The target is a MerR family transcriptional regulator from Actinomycetes.

Target sequence: MLIGELAERTGTSERLLRHYERAGLLRPERLPNGYRTYADSDAATVRRIRALLAAGLPTRVIRQVLPCTTGAAAVLPCPGVLDALRHQLRELEQRSAELAAAREVLRETIAGAESRDADADQRRNASQQPDI

Starting minibinder: SDDDDDEEIDAFFAAHDAMLDFLRRLAASGGGSETRRIIRLLFDLANSLFMEFLARFDRDDDD

This is the structural model for those sequences.
């Protein structure tokens, strides 16, 4: 496939795909006319690059781990890859726990505010009937 | 070797990689638990901003 189809399939701009090539993360083949051509495995690689960036890994680290993740369903054992991934997972889990606690506080705060608004409306309605 | 140079994107990625590398080295050099917490928050902020900028590049290339 050409770069336009790869971009559409992966939701990644052609500018970013060309950057991934310059950064050594993607290595397309070249047609005799000079056009870049990509395989289905390149689409999987692009999706993996995006997931690793979203996980907070810099591109330099991603370049080091990508060769170890080229298996479709299997993680190949590379020296130090598991340690780097485990470290980043621990950091993300710790951060996720902090965010989960913050979200819970916010949910309770919103629920409490909505309950007070309902109570205030009922009290206002009840107190506006002062007749003999 | 191609005329596909894109100084804006290349500089943005280089700056982001340098920022993350600096924060990682700073965290490794020690300090108190509060200093490490602040560095972790800076990591999260940097990554959030980076992902937002990447999403803008994806939108711009569609049109």
């Amino acid at each position: 496939m050409l770069i336009g189809e790869l971009a559409e399939r992966t939701g990644t701009s052609e500018r970013l795909l060309r950057h991934y090539e310059r950064a050594g993360l993607l290595r397309p083949e070249r047609l005799p006319n000079g056009y870049r051509t990509y395989a289905d495995s390149d689409a999987a690689t692009v999706r993996r690059i995006r997931a690793l960036l979203a996980a907070g890994l810099p591109t330099r680290v991603i370049r080091q781990v990508l060769p170890c993740t080229t298996g479709a369903a299997a993680v190949l054992p590379c020296p130090g890859v598991l340690d780097a991934l485990r470290h980043q997972l621990r950091e993300l889990e710790q951060r996720s726990a902090e965010l989960a606690a913050a979200r819970e506080v916010l949910r309770e705060t919103i629920a409490g505010a909505e309950s007070r608004d309902a109570d205030a409306d009922q009290r206002r309605n009840a107190s506006q009937q002062p007749d003999i | 070797s191609d005329d596909d140079d894109d100084e804006e994107i290349d500089a943005f990625f280089a700056a982001h990689d340098a920022m993350l590398d600096f924060l990682r080295r700073l965290a490794a050099s020690g300090g108190g638990s509060e200093t490490r917490r602040i560095i972790r928050l800076l990591f999260d902020l940097a990554n959030s901003l980076f992902m937002e900028f990447l999403a803008r590049f994806d939108r711009d290339d569609d049109d």

Everything said here about structure and binding comes from computational prediction, not measurement.

Round 1 pairs I9Y with R40E. In the binder's first helix, I9 packs against target R15, L16 and H19; in its second, R40 forms salt bridges with target E91 and E98 and lies against Q94 and R95. The result is a large predicted loss, and the starting design remains the running best. The variant cannot be placed reliably on the target. Tyrosine may crowd its site, and glutamate may repel the acids that arginine attracted.

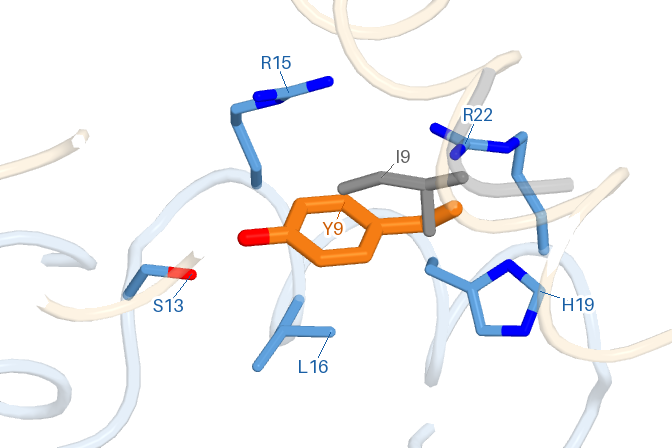
I9Y is laid onto the earlier pose near target R15, L16 and H19, with the old side chain gray, the new one orange and target residues blue. The close-ups each come from a single predicted structure, whose polar contacts are dashed; only those that persist from model to model count as bonds in the text.

Round 2 makes R40K and L41F, changing that same arginine and a neighbor that only grazes target R95. The variant is inferior by the score and is set aside. K40 keeps the salt bridge to target E91 but loses E98, Q94 and R95, while F41 finds no steady partner. Binder D61 also loses a backbone hydrogen bond to target E14. Lysine probably cannot span the site as arginine's broad guanidinium group does, though F41 may share the blame.

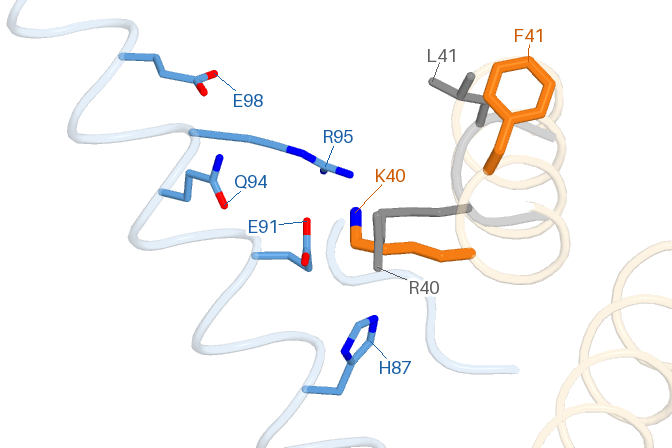
R40K and L41F are shown with target E91, Q94, R95 and E98.

Round 3 tries D10S and F13Y in the first helix. D10 hydrogen-bonds to target H19 and pairs with R22, and F13 rests against target L16, H19 and Y20. Together the mutations are expected to reduce affinity sharply, and no dependable complex emerges. Serine gives up the charge pairing, while tyrosine may push a hydroxyl into a largely nonpolar site.

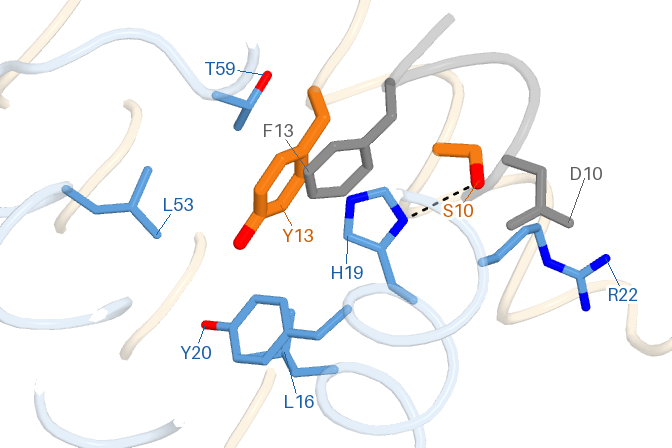
F13Y and D10S are shown with target L16, H19, Y20 and R22.

Round 4 combines D4E and L41Q. Binder D4 has a backbone hydrogen bond with target R22 and a salt bridge with R36, whereas L41 hardly reaches R95. By the score, the variant is far inferior. Its position on the target is uncertain, and the old contacts do not explain so large an effect.

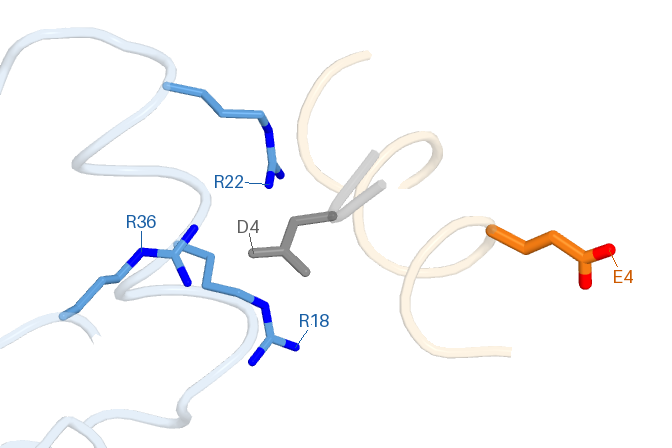
D4E is laid onto the earlier pose near target R18, R22 and R36.

In round 5, I9F alters the contact with target R15, L16 and H19, and F50Y alters a second-helix ring that packs on target L53. A large predicted loss follows, with no trustworthy binding geometry. An aromatic ring may be too bulky at position 9, as in round 1, but the added hydroxyl at position 50 could also be responsible.

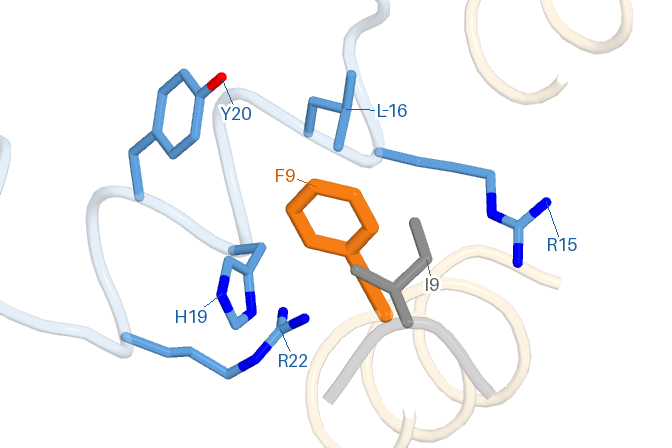
I9F is laid onto the earlier pose near target R15, L16 and H19.

Round 6 changes the same isoleucine with I9P and adds D58E. Late in the second helix, D58 touches target T12, hydrogen-bonds to the S13 backbone and forms a salt bridge with R50. The pair is expected to reduce affinity greatly, and the binder finds no convincing placement. Proline may disrupt the first helix, and the longer glutamate may overshoot its partners.

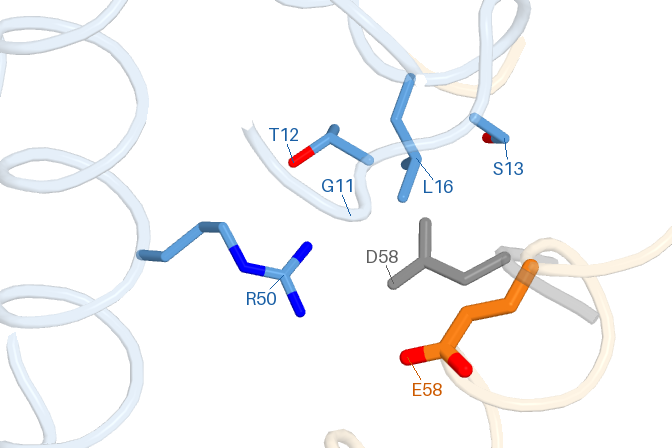
D58E is laid onto the earlier pose near target T12, S13 and R50.

Round 7 tests D17E alone. This first-helix aspartate packs on target T59 and hydrogen-bonds to both its side chain and its backbone. Predicted affinity is essentially unchanged, so D17 stays. Glutamate preserves the hydrogen bonds and also touches target P58, suggesting that an acid of either length serves here.

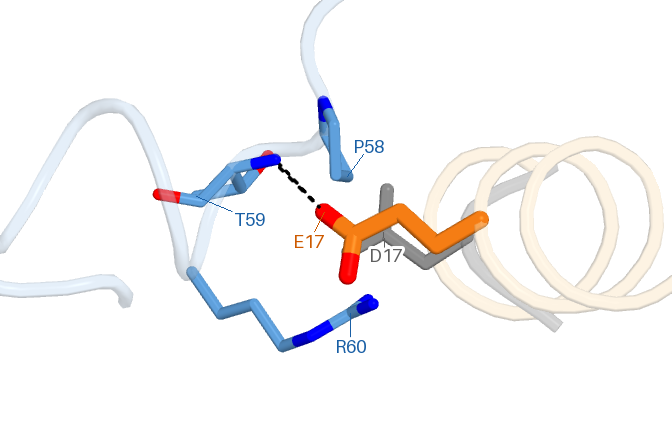
D17E is shown with target P58, T59 and R60.

Round 8 introduces N47Q in the second helix, where asparagine only brushes target G56. The variant is superior by the score and becomes the running best. Q47 hydrogen-bonds to the backbone of target L53, probably because its extra methylene brings the amide within reach. Elsewhere, binder R24 gains contact with target H87, while binder D4 loses its bond to R22 and binder M51 its packing on L53.

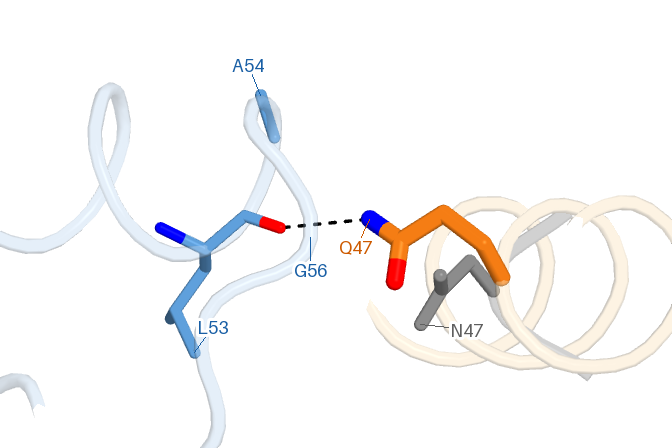
N47Q is shown with target L53, A54 and G56.

Round 9 makes D44S at a second-helix residue that now both packs on target R95 and forms a salt bridge with it. There is no appreciable predicted gain or loss, and D44 is retained. Serine scarcely reaches the arginine, so this salt bridge appears to contribute little.

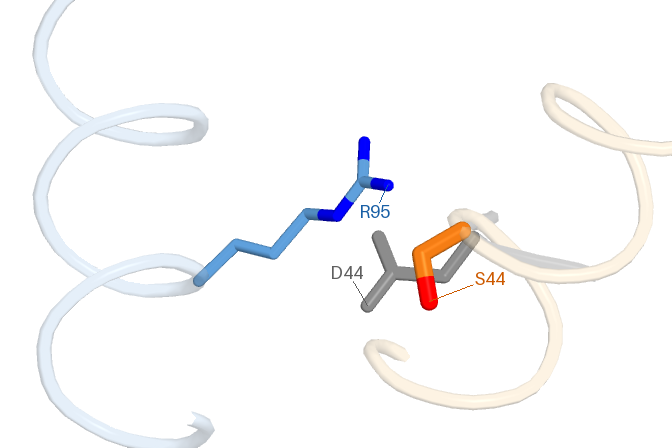
D44S is shown with target R95.

Round 10 brings F13N and L54M. Binder F13 now packs on target L53 as well as L16, H19 and Y20, and binder L54 meets L16 from the second helix. The variant is far inferior by the score, and its docking is unresolved. A small, polar asparagine probably cannot replace the ring's packing, although methionine's effect cannot be separated out.

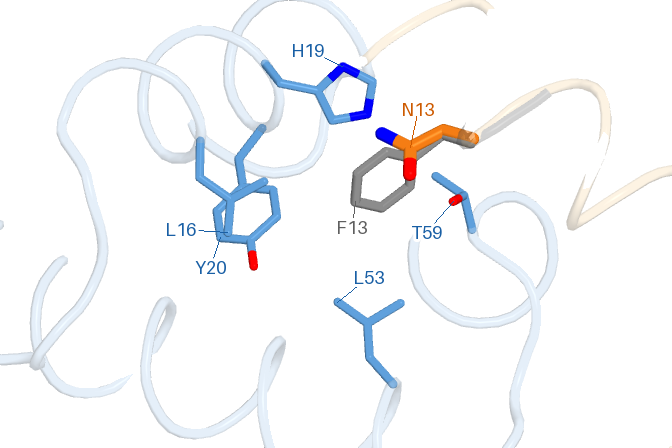
F13N is laid onto the earlier pose near target L16, H19, Y20 and L53.

Round 11 applies I9T and D60E. I9 still lies against target R15, L16 and H19, while D60, at the end of the second helix, has no steady partner. The pair is expected to enhance affinity, and both mutations join the running best. T9 hydrogen-bonds to target R15 and keeps its packing on H19, and E60 forms a salt bridge with R15. Binder D6 also engages target R18, while binder R24 leaves H87. Compact threonine and longer glutamate plausibly both help hold R15, but neither is tested alone.

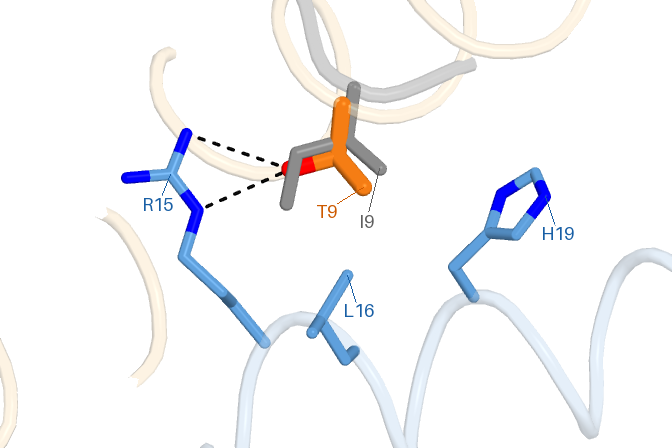
I9T is shown with target R15, L16 and H19.

Round 12 couples D17R with F50H. Binder D17 hydrogen-bonds to target T59 and packs on P58 and T59, and binder F50 covers L53. The predicted loss is large, leaving no reliable view of the interface. Arginine may remove a needed hydrogen-bond acceptor and place positive charge near target R60; histidine may make a poorer partner for leucine.

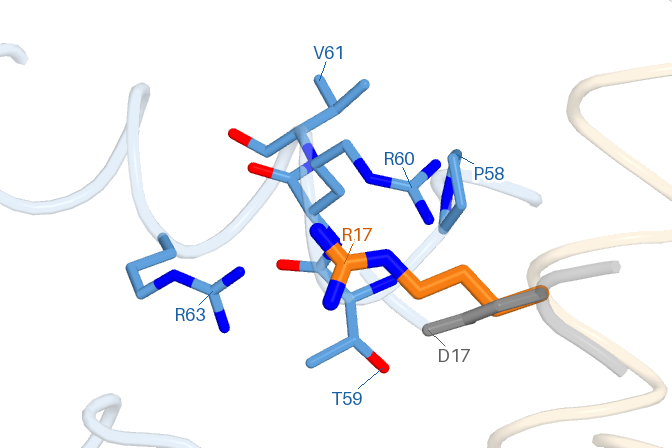
D17R is laid onto the earlier pose near target P58, T59, R60 and R63.

Round 13 makes D10L and F13Y, replacing the binder's acid at target H19 and R22 and its ring at L16, H19, Y20 and L53. Affinity is expected to fall steeply, and the complex is again poorly defined. Leucine can make neither of the aspartate's polar interactions. As in round 3, however, both positions change together, so the cause remains ambiguous.

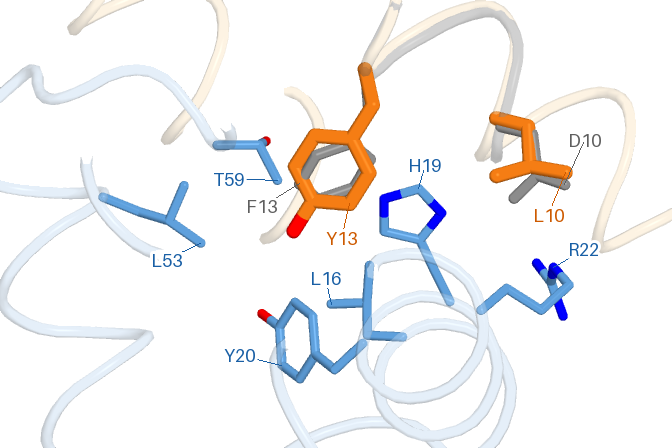
F13Y and D10L are laid onto the earlier pose near target L16, H19, Y20 and R22.

Round 14 tries D5W and D58H. Binder D5 holds target R15 through packing, a salt bridge and a backbone hydrogen bond, while binder D58 engages T12, S13 and R50. This variant proves far inferior by the score and has no credible pose. Each mutation replaces an arginine's acidic partner with a ring, so either could be costly.

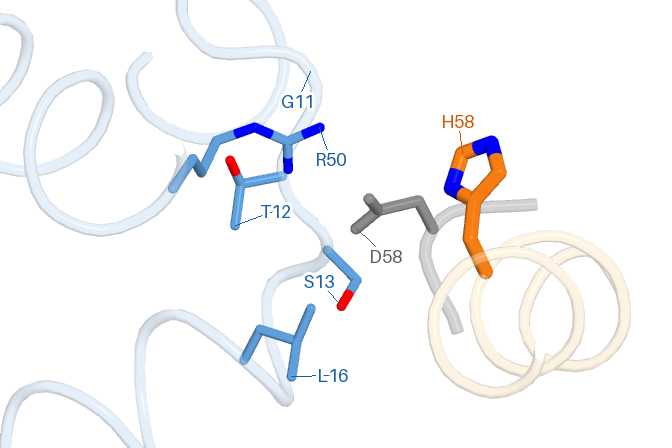
D58H is laid onto the earlier pose near target T12, S13 and R50.

Round 15 tests F13H by itself, at the ring contacting target L16, H19, Y20 and L53. It brings a large predicted loss, and the binder can no longer be positioned with confidence. Here one mutation is sufficient. Tyrosine, asparagine and histidine all add polarity, and all appear in much poorer variants, suggesting that this site favors a fully nonpolar ring.

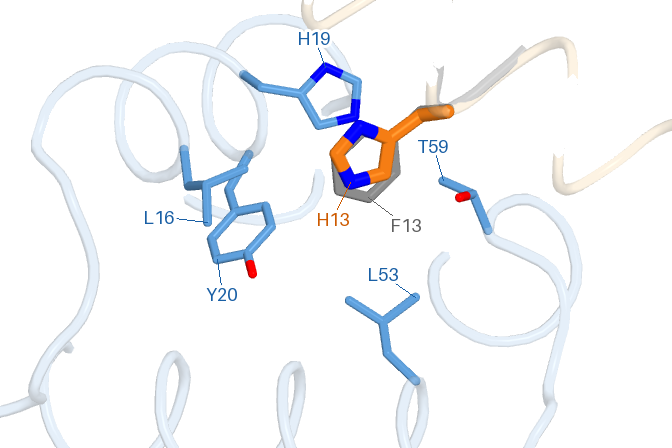
F13H is laid onto the earlier pose near target L16, H19, Y20 and L53.

Round 16 combines D2Q and F53Q. Binder D2 now only skims target R18, and binder F53, in the second helix, makes no lasting target contact. The outcome is a predicted gain, and this variant takes over as the running best. Q2 packs on target R18, while Q53 still has no steady partner. The added packing may help, as may removing an unused hydrophobic ring, but the contacts do not settle which matters.

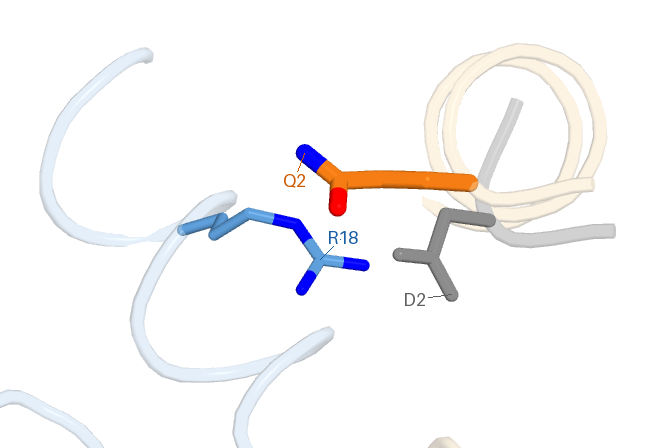
D2Q is shown with target R18.

Round 17 replaces second-helix rings with F50T and F57L. F50 packs on target L53, and F57 on target R15 and L16. The variant is expected to reduce affinity substantially and is dropped. L57 keeps its partners, but T50 loses steady contact. The first helix also shifts its contacts: binder D5, E8 and T9 lose polar bonds to target R15, while T9 packs on R15, F13 meets T59 and D17 bonds to the R60 backbone. The smaller side chains may uncover L53 and loosen the hold on R15.

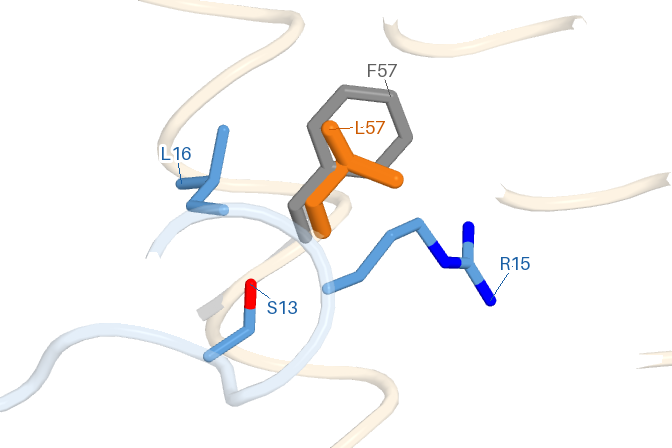
F57L is shown with target S13, R15 and L16.

Round 18 makes D58G, removing the binder side chain that bonds to the target S13 backbone and pairs with R50. The variant is inferior by the score, so D58 remains. Glycine barely meets S13. New contacts from binder D61 to target S13 and R15, and from binder R40 to Q94, apparently fail to compensate. The lost polar interactions probably matter, and glycine may also fray the helix.

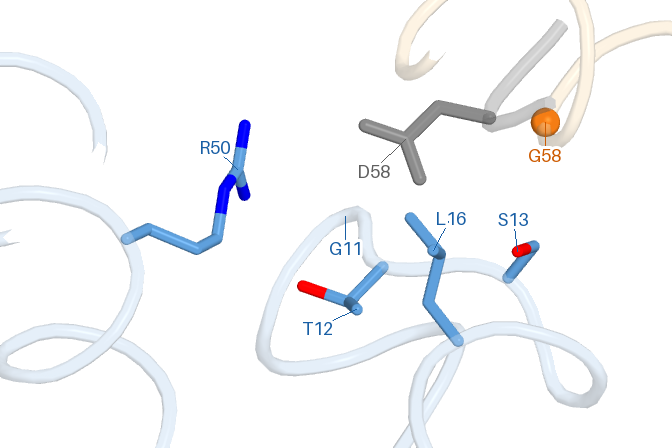
D58G is shown with target T12, S13 and R50.

Round 19 tests D3E at a first-helix position with no steady target contact. The variant is about level by the score and is not carried forward. E3 finds no partner either, consistent with a position outside the interface.

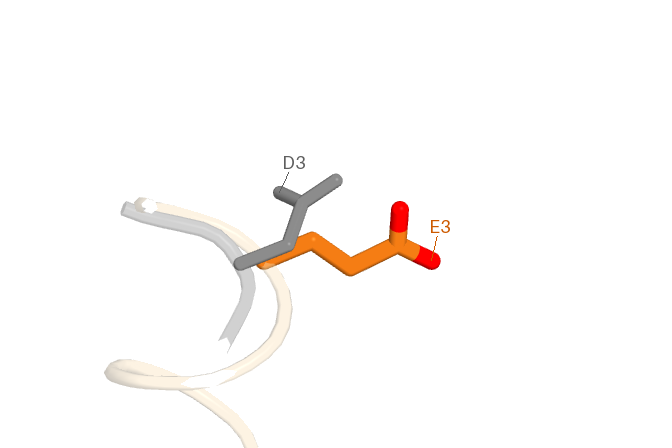
D3E is shown with no target residue close enough to be drawn.

The overall best is the design from round 16, carrying D2Q, I9T, N47Q, F53Q and D60E. It is far superior to the start by the score, and its interface is predicted with confidence.

Final sequence: SQDDDDEETDAFFAAHDAMLDFLRRLAASGGGSETRRIIRLLFDLAQSLFMEQLARFDREDDD

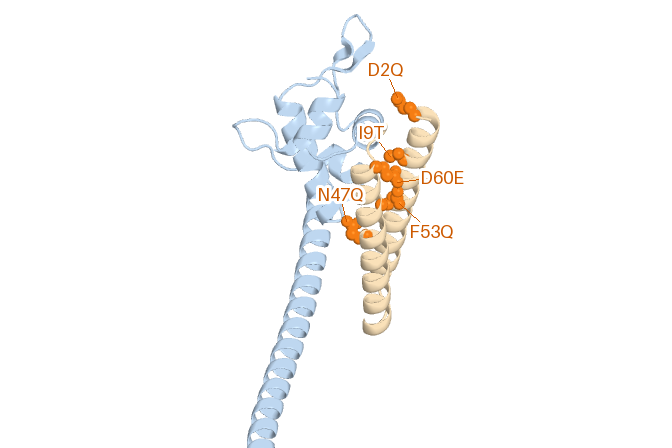
The final complex shows the target in pale blue and the binder in pale orange, with side chains that differ from the start as orange spheres.

The predictions favor a nonpolar center surrounded by well-placed polar groups. Binder F13, against target L16, H19, Y20 and L53, has the clearest support, since histidine alone there causes a large predicted loss. Binder F50, L54 and F57 extend this packing, although they are only ever changed alongside other residues.

Around that center, the favored design meets the target's arginines with acids: binder E8 and E60 at R15, D6 at R18 and R22, D10 at R22, D21 at R60, and D58 at R50. The charges reverse at target E91 and E98, where binder R40 appears preferable. Hydrogen bonds come from a compact threonine at binder position 9, an acid of either length at 17, and a glutamine at 47 that reaches the target backbone. Binder positions 3 and 44 tolerate the changes tried.

The predictions argue against adding polarity at position 13 or removing the side chain at 58. Less conclusively, because the mutations come in pairs, they disfavor rings or proline at 9, losing the acid at 10, replacing the phenylalanine at 50, and reversing the charge at 17 or 40.